# Mutating a nanobody against an ACT domain-containing protein

The target is an ACT domain-containing protein from Bacteroidota.

Target sequence: MNKETSELENLISNMNPILNDADYVFCAVSDISGIDLNSIVMQFKEKEGLTLIISKSEADKLGLVYEYVASWITLSVQSQLTAVGFTSAFSKVLSDQNISCNVVAALHHDHIFVNNSDAARAMEALRKFQIKQ

Starting nanobody: QVQLVESGGGLVQAGGSLRLSCAASGSSITNYNLGWYRQAPGKQRELVAAILPLDFLRYADSVKGRFTISRDNAKNTVYLQMNSLKPGDTAVYYCNLDPIDVDDTSDYWGQGTQVTVSS

Here is the predicted structure of the unmutated complex.
Amino acid sequence: MNKETSELENLISNMNPILNDADYVFCAVSDISGIDLNSIVMQFKEKEGLTLIISKSEADKLGLVYEYVASWITLSVQSQLTAVGFTSAFSKVLSDQNISCNVVAALHHDHIFVNNSDAARAMEALRKFQIKQ
Amino acid sequence: QVQLVESGGGLVQAGGSLRLSCAASGSSITNYNLGWYRQAPGKQRELVAAILPLDFLRYADSVKGRFTISRDNAKNTVYLQMNSLKPGDTAVYYCNLDPIDVDDTSDYWGQGTQVTVSS
């Protein structure tokens, strides 16, 4: 086994998906003034403006516009940004279930945002992929 | 309705080899996680080997390096090649197809095939 294949198998075997509490949304804003920083999961600068992933409760409080209500899944295994194939593997698992997979590849963990109506199916698919006995 | 027929079991001396086959009908094996399990008398059923999505392979520690799971999609058949058999491998071996689609709650098992390894 080469080192990369063994690392990928280890990541999959220890994936340990966790469904975070609460609902989250994707919003576009011009700046974060007046937004509770603890409610912001992610911000990303685009040419069109600032994209936020933020709690649904804070977005509603502020009257922010969104079309998509997501559930936040964290893959508890720690992965390197240089790991090969992990994102492809779990994304394929979810696409086989016809579940849209919105990935945030953070420093310590990969995170997945799925439609909240798909959360239970997404968790089951990821757990089956992990299979522990 | 999926049906599984195992074959290839039998009596073999320690150090010998057997190849188990599991022929599936009623659905394509590509729709399933594929597994071989075994159960010895008085023990719980245990996973021996599995093929997961993207063809990731999983083996019980006790069989790593000796057993190989494989499939032939054209024959709709799952295999378990068992080499360097030990008396501790004596068990009934079961083929299992577990749907990849999580909305499918089916659970398909074969009738089992006996493997007996004499010392």

Every structure and binding outcome here is a computer prediction, with nothing measured.

## Candidate 1: Leu54Tyr + Val102Tyr

The starting nanobody has no reliable placement on the target, so its Leu54 in CDR2 and Val102 in CDR3 have no known partners. Is Leu54Tyr + Val102Tyr an upgrade?

No, it is a predicted downgrade. With larger aromatic side chains in both loops, the placement remains uncertain, and neither mutation can be blamed individually. The starting design stays.

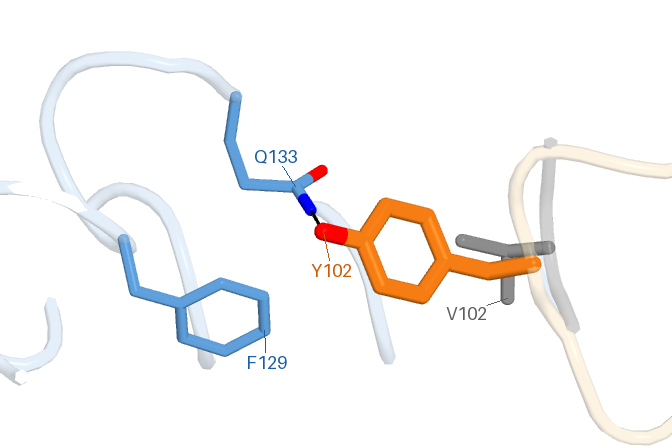
Val102Tyr near target Phe129 and Gln133, with the old binder laid onto the new pose, the old side chain gray, the new one orange and target residues blue. The close-ups each come from a single predicted structure, whose polar contacts are dashed; the text goes by what most predictions agree on, which may be fewer bonds.

## Candidate 2: Leu52Thr

Binder Leu52, in CDR2, likewise has no dependable contacts. Does Leu52Thr, which makes it smaller and more polar, favour or disfavour binding?

It disfavours predicted binding relative to the starting design and is dropped. The nanobody still finds no convincing position, so contacts cannot explain the result.

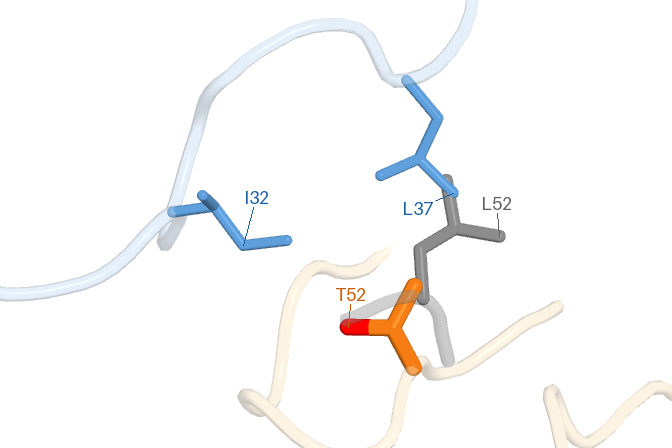
Leu52Thr near target Ile32 and Leu37, with the old binder laid onto the new pose.

## Candidate 3: Pro99Ser

No partner can be assigned to Pro99 in the binder's CDR3. What does Pro99Ser mean for target engagement?

Probably stronger engagement, according to the prediction, making this the best design so far. The nanobody now has a defined position, with the Ser99 backbone hydrogen-bonded to target Lys128. Proline restricts the backbone and lacks an amide hydrogen, so serine may let the loop adopt a more suitable shape.

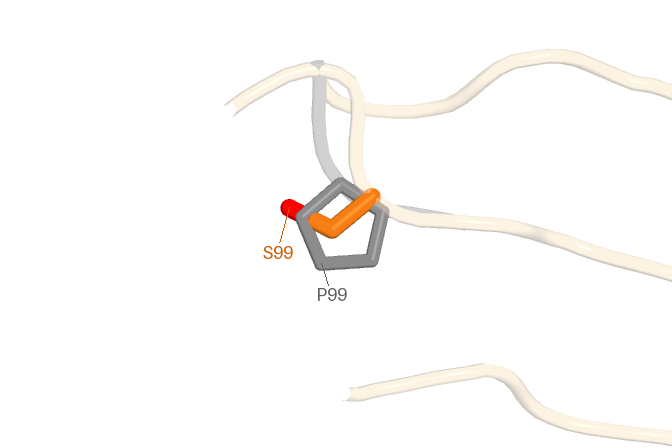
Pro99Ser, with no target residue close enough to be drawn.

## Candidate 4: Pro53Gln

In CDR2, binder Pro53 rests against target Phe129. Put plainly, does Pro53Gln help or harm binding?

It helps in the model and is carried forward with Ser99. Gln53 keeps the Phe129 contact, reaches target Val93 and hydrogen-bonds to target Asp96. Its longer side chain probably covers hydrophobic surface beyond proline's reach, while ending in an amide that can meet polar groups.

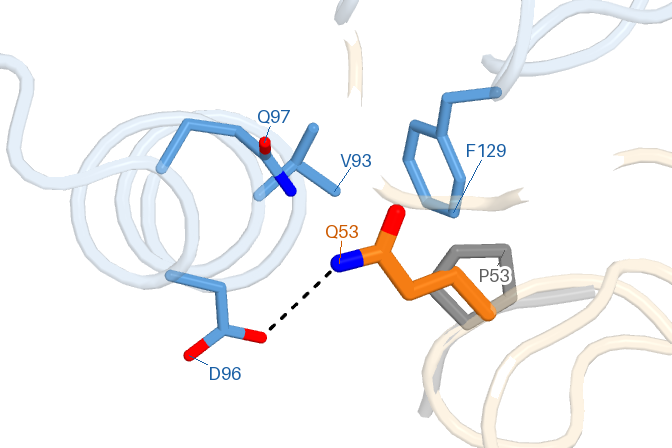
Pro53Gln with target Val93, Asp96, Gln97 and Phe129.

## Candidate 5: Leu52Thr + Asp98Glu

Binder Leu52 now touches target Ile131, while Asp98 in CDR3 forms a salt bridge with target Lys128. In which direction does Leu52Thr + Asp98Glu push binding?

Upward, by prediction, and both mutations are kept. Thr52 lies against target Phe129 as well as Ile131. The longer Glu98 forms a salt bridge with target Arg127 and leans on Lys128, though it approaches the like charge of target Glu124. Elsewhere, binder Asn33 meets Ile131, the backbones of binder Asp101 and Asp104 hydrogen-bond to Lys128, and Gln53 loses its bond to target Asp96.

The loops may be seated better overall, but neither mutation can take sole credit. Leu52Thr alone fared worse in the starting design, a different setting.

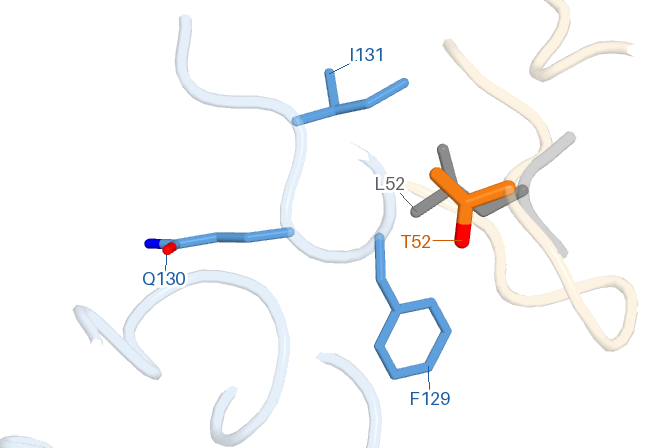
Leu52Thr with target Phe129, Gln130 and Ile131.

## Candidate 6: Ser99Glu

Binder Ser99 holds target Lys128 through a backbone hydrogen bond. Is Ser99Glu harmful or helpful?

Very harmful, the model suggests, so serine stays. The nanobody can no longer be placed reliably. An acid near lysine might seem attractive, but glutamate may be too long for this part of CDR3, which is also already rich in negative charge.

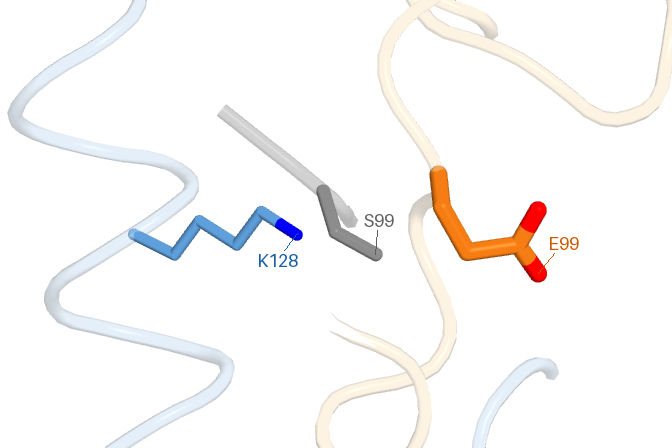
Ser99Glu with target Lys128.

## Candidate 7: Asp103Glu

Further along CDR3, binder Asp103 makes a salt bridge with target Arg121. Does Asp103Glu count as an upgrade?

No, the prediction is more of a sidegrade, and the best design so far keeps Asp103. Glu103 makes the same salt bridge, and binder Gln53 regains its hydrogen bond to target Asp96 without evident benefit. Charge probably matters more here than exact length.

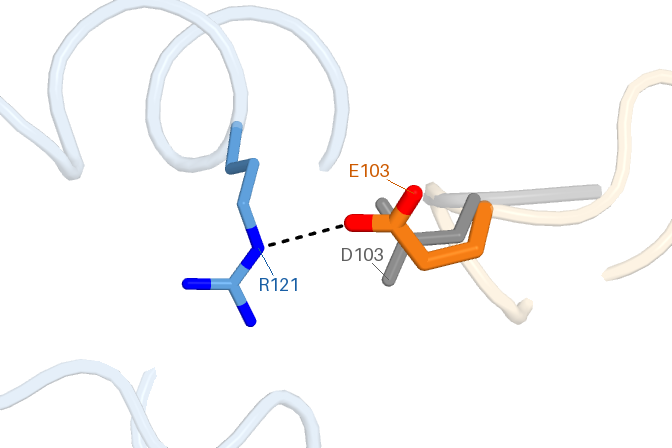
Asp103Glu with target Arg121.

## Candidate 8: Ser99Trp

The small binder residue Ser99 meets target Lys128 with its backbone. Is binding favoured or disfavoured by Ser99Trp?

Predicted binding is strongly disfavoured, and the mutation is discarded. No trustworthy arrangement of the complex remains. Tryptophan is uncharged, so its shared fate with glutamate points toward size as the likely problem.

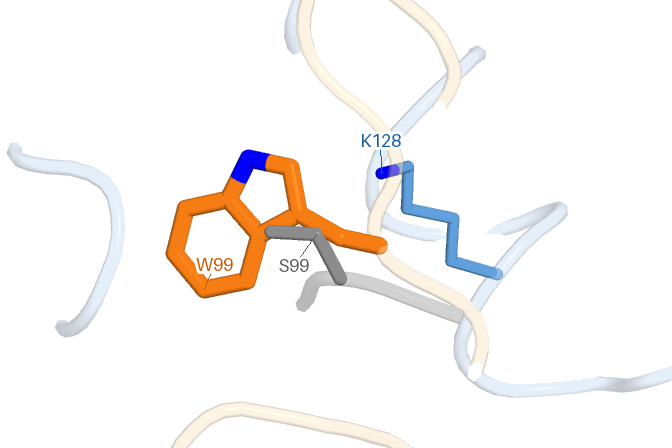
Ser99Trp in an overlay of the two designs, with target Lys128.

## Candidate 9: Gln53Pro

Binder Gln53 lies against target Val93 and Phe129. What is the consequence for engagement of Gln53Pro, which restores the original CDR2 residue?

Weaker engagement is expected, so glutamine remains. Pro53 makes no consistent target contact, and neighbouring Leu54 loses touch with target Ala89. Because the best design so far lacks the bond to target Asp96, glutamine's advantage probably comes from packing or backbone freedom.

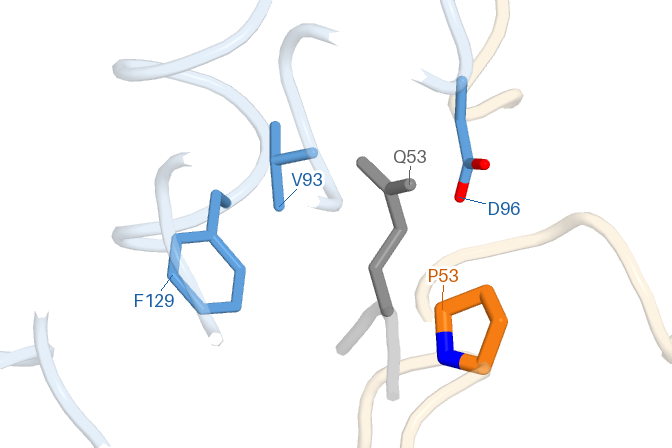
Gln53Pro with target Val93, Asp96 and Phe129.

## Candidate 10: Ser99Gln

Ser99Gln puts a longer, neutral polar side chain where the binder's backbone bonds to target Lys128. In plain terms, does it help or harm?

It harms predicted binding badly, and Ser99 is retained. The model again cannot settle on a placement. Acidic, aromatic and neutral polar replacements all fare poorly, as does the original proline, suggesting that this position needs both a small side chain and an unconstrained backbone.

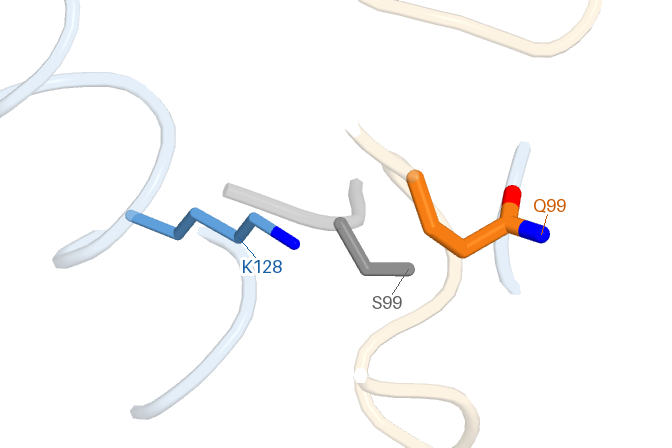
Ser99Gln with target Lys128.

## Candidate 11: Phe56Leu

In CDR2, binder Phe56 spreads across target Leu8, Glu9, Ile12, Ala89 and Phe129. Which way does Phe56Leu move binding?

Computed binding moves up, and this becomes the best design so far. Leu56 keeps Leu8, Glu9 and Phe129 but gives up Ile12 and Ala89, while binder Leu57 now packs against Glu9. A smaller hydrophobic side chain may let the loop settle more comfortably against these helices, even though it touches less of them itself.

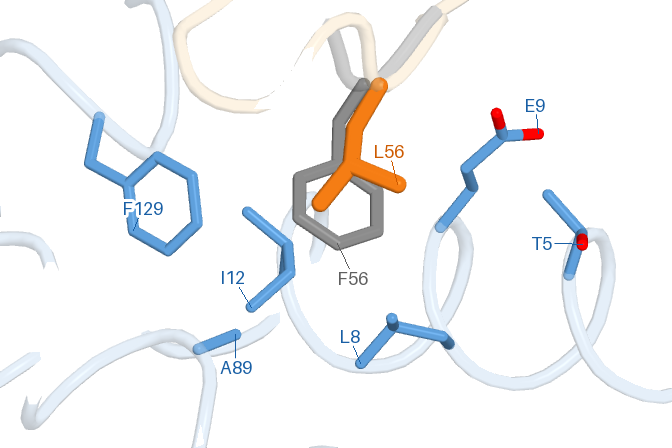
Phe56Leu with target Thr5, Leu8, Glu9, Ile12, Ala89 and Phe129.

## Candidate 12: Ala50Pro

At the start of CDR2, binder Ala50 sits against target Ile131. Does Ala50Pro prove helpful or harmful?

Severely harmful, going by the prediction, and alanine stays. The complex loses its defined arrangement, leaving no new contacts to interpret. Proline may distort the strand leading into CDR2 or crowd Ile131.

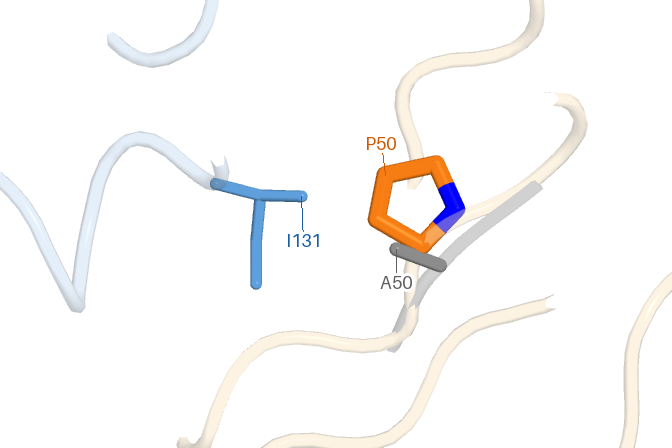
Ala50Pro in an overlay of the two designs, with target Ile131.

## Candidate 13: Leu54Tyr

Binder Leu54 in CDR2 contacts target Ala89 and Lys92. Is Leu54Tyr, on its own, an upgrade?

No, it is modelled as a downgrade and is not kept. Tyr54 touches target Lys92, Val93 and Phe129 and hydrogen-bonds to Asp96, while binder Glu98 gains packing against target Lys128. However, binder Gln53 loses Val93, and binder Leu57 no longer packs against target Glu9. The larger ring seems to win its contacts at its neighbours' expense.

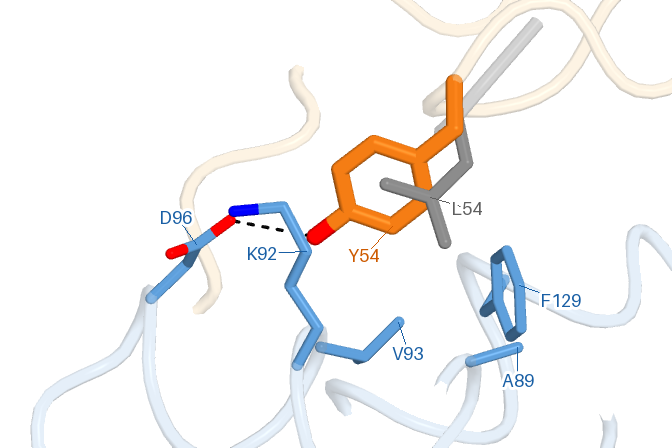
Leu54Tyr with target Ala89, Lys92, Val93, Asp96 and Phe129.

## Candidate 14: Glu98Gln

Binder Glu98 in CDR3 pairs with target Arg127 but also sits near the negative target Glu124. Does removing its charge through Glu98Gln favour or disfavour binding?

It disfavours binding in the model, so Glu98 stays. Gln98 loses the salt bridge and only grazes target Lys128. The attraction to Arg127 probably outweighs any repulsion from Glu124.

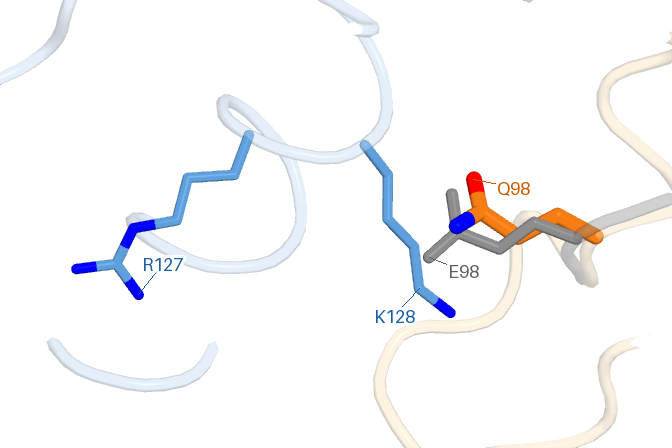
Glu98Gln with target Arg127 and Lys128.

## Candidate 15: Ala50Tyr

Binder Ala50, whose side chain is just a methyl group, touches target Ile131. How should Ala50Tyr affect engagement?

Much weaker engagement is predicted, and the mutation is rejected. The nanobody has no dependable position on the target. A plausible reason is that the space beside Ile131 cannot accommodate an aromatic ring.

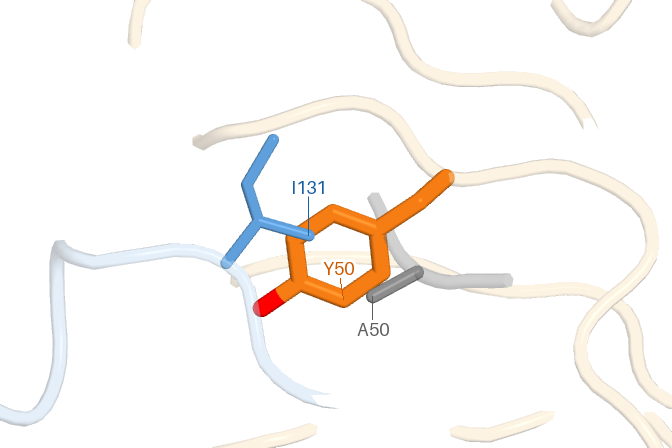
Ala50Tyr with target Ile131.

## Candidate 16: Val102Ile

In CDR3, binder Val102 nestles among target Gln97, Arg121, Glu124 and Ala125, with its backbone hydrogen-bonded to Gln97. Simply put, does Val102Ile help or harm?

It harms predicted binding by a wide margin, so valine is kept. Ile102 retains all the same partners, and binder Glu98 gains packing against target Lys128, so the contacts do not explain the drop. The extra carbon may strain a snug fit, but that is a guess.

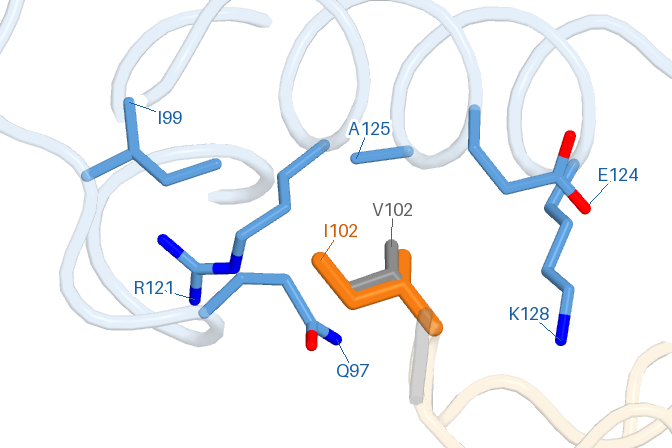
Val102Ile with target Gln97, Ile99, Arg121, Glu124, Ala125 and Lys128.

## Candidate 17: Ala50Phe

Ala50Phe replaces the binder's alanine beside target Ile131 with a purely hydrophobic ring. In which direction does it push binding?

Steeply downward in the prediction, and Ala50 remains. No reliable placement survives. Since phenylalanine lacks tyrosine's hydroxyl and also fares badly, bulk is the likelier problem for both.

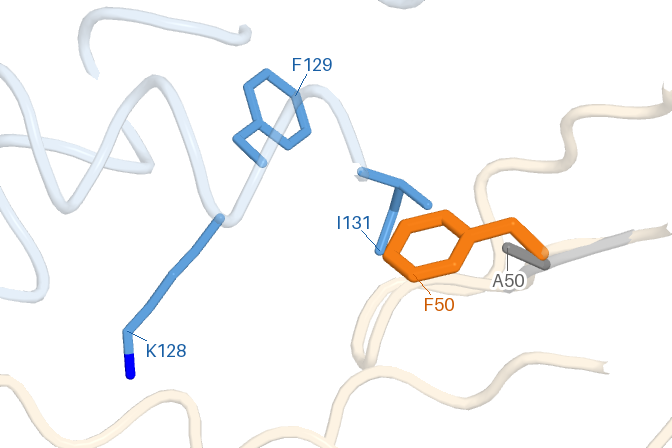
Ala50Phe in an overlay of the two designs, with target Lys128, Phe129 and Ile131.

## What this target wants from a binder

The best design overall is candidate 11, carrying Leu52Thr + Pro53Gln + Phe56Leu + Asp98Glu + Pro99Ser. Its predicted binding is far better than that of the start, and its interface is modelled with confidence.

Final nanobody: QVQLVESGGGLVQAGGSLRLSCAASGSSITNYNLGWYRQAPGKQRELVAAITQLDLLRYADSVKGRFTISRDNAKNTVYLQMNSLKPGDTAVYYCNLESIDVDDTSDYWGQGTQVTVSS

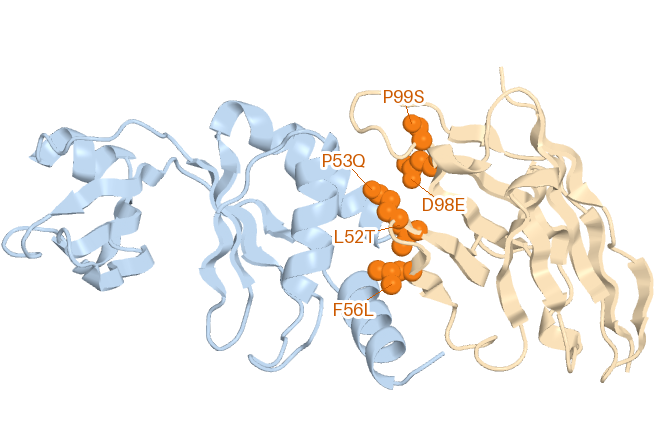
The whole final complex, with the target pale blue, the binder pale orange and side chains that differ from the start as orange spheres.

In CDR2, the predictions favour modestly sized side chains around target Phe129 and Ile131. Binder Ala50 and Thr52 meet Ile131, Gln53 covers target Val93 and Phe129, and leucines at 54 and 56 suit the helical surface better than the aromatic alternatives tried. Binder Asn33, Tyr37 and Arg58 add hydrogen bonds to the backbone near the target's C-terminus, though their importance is untested.

In CDR3, the predictions favour a small serine at 99, whose backbone bonds to target Lys128, and valine at 102 against target Gln97 and Ala125. Acids complement the target's arginines, with glutamate at binder position 98 for Arg127 and either aspartate or glutamate at 103 for Arg121.

The binder changes to avoid, on these predictions, are proline at 50, 53 or 99, aromatic rings at 50, 54 or 56, larger side chains at 99, loss of charge at 98, and even the small step to isoleucine at 102.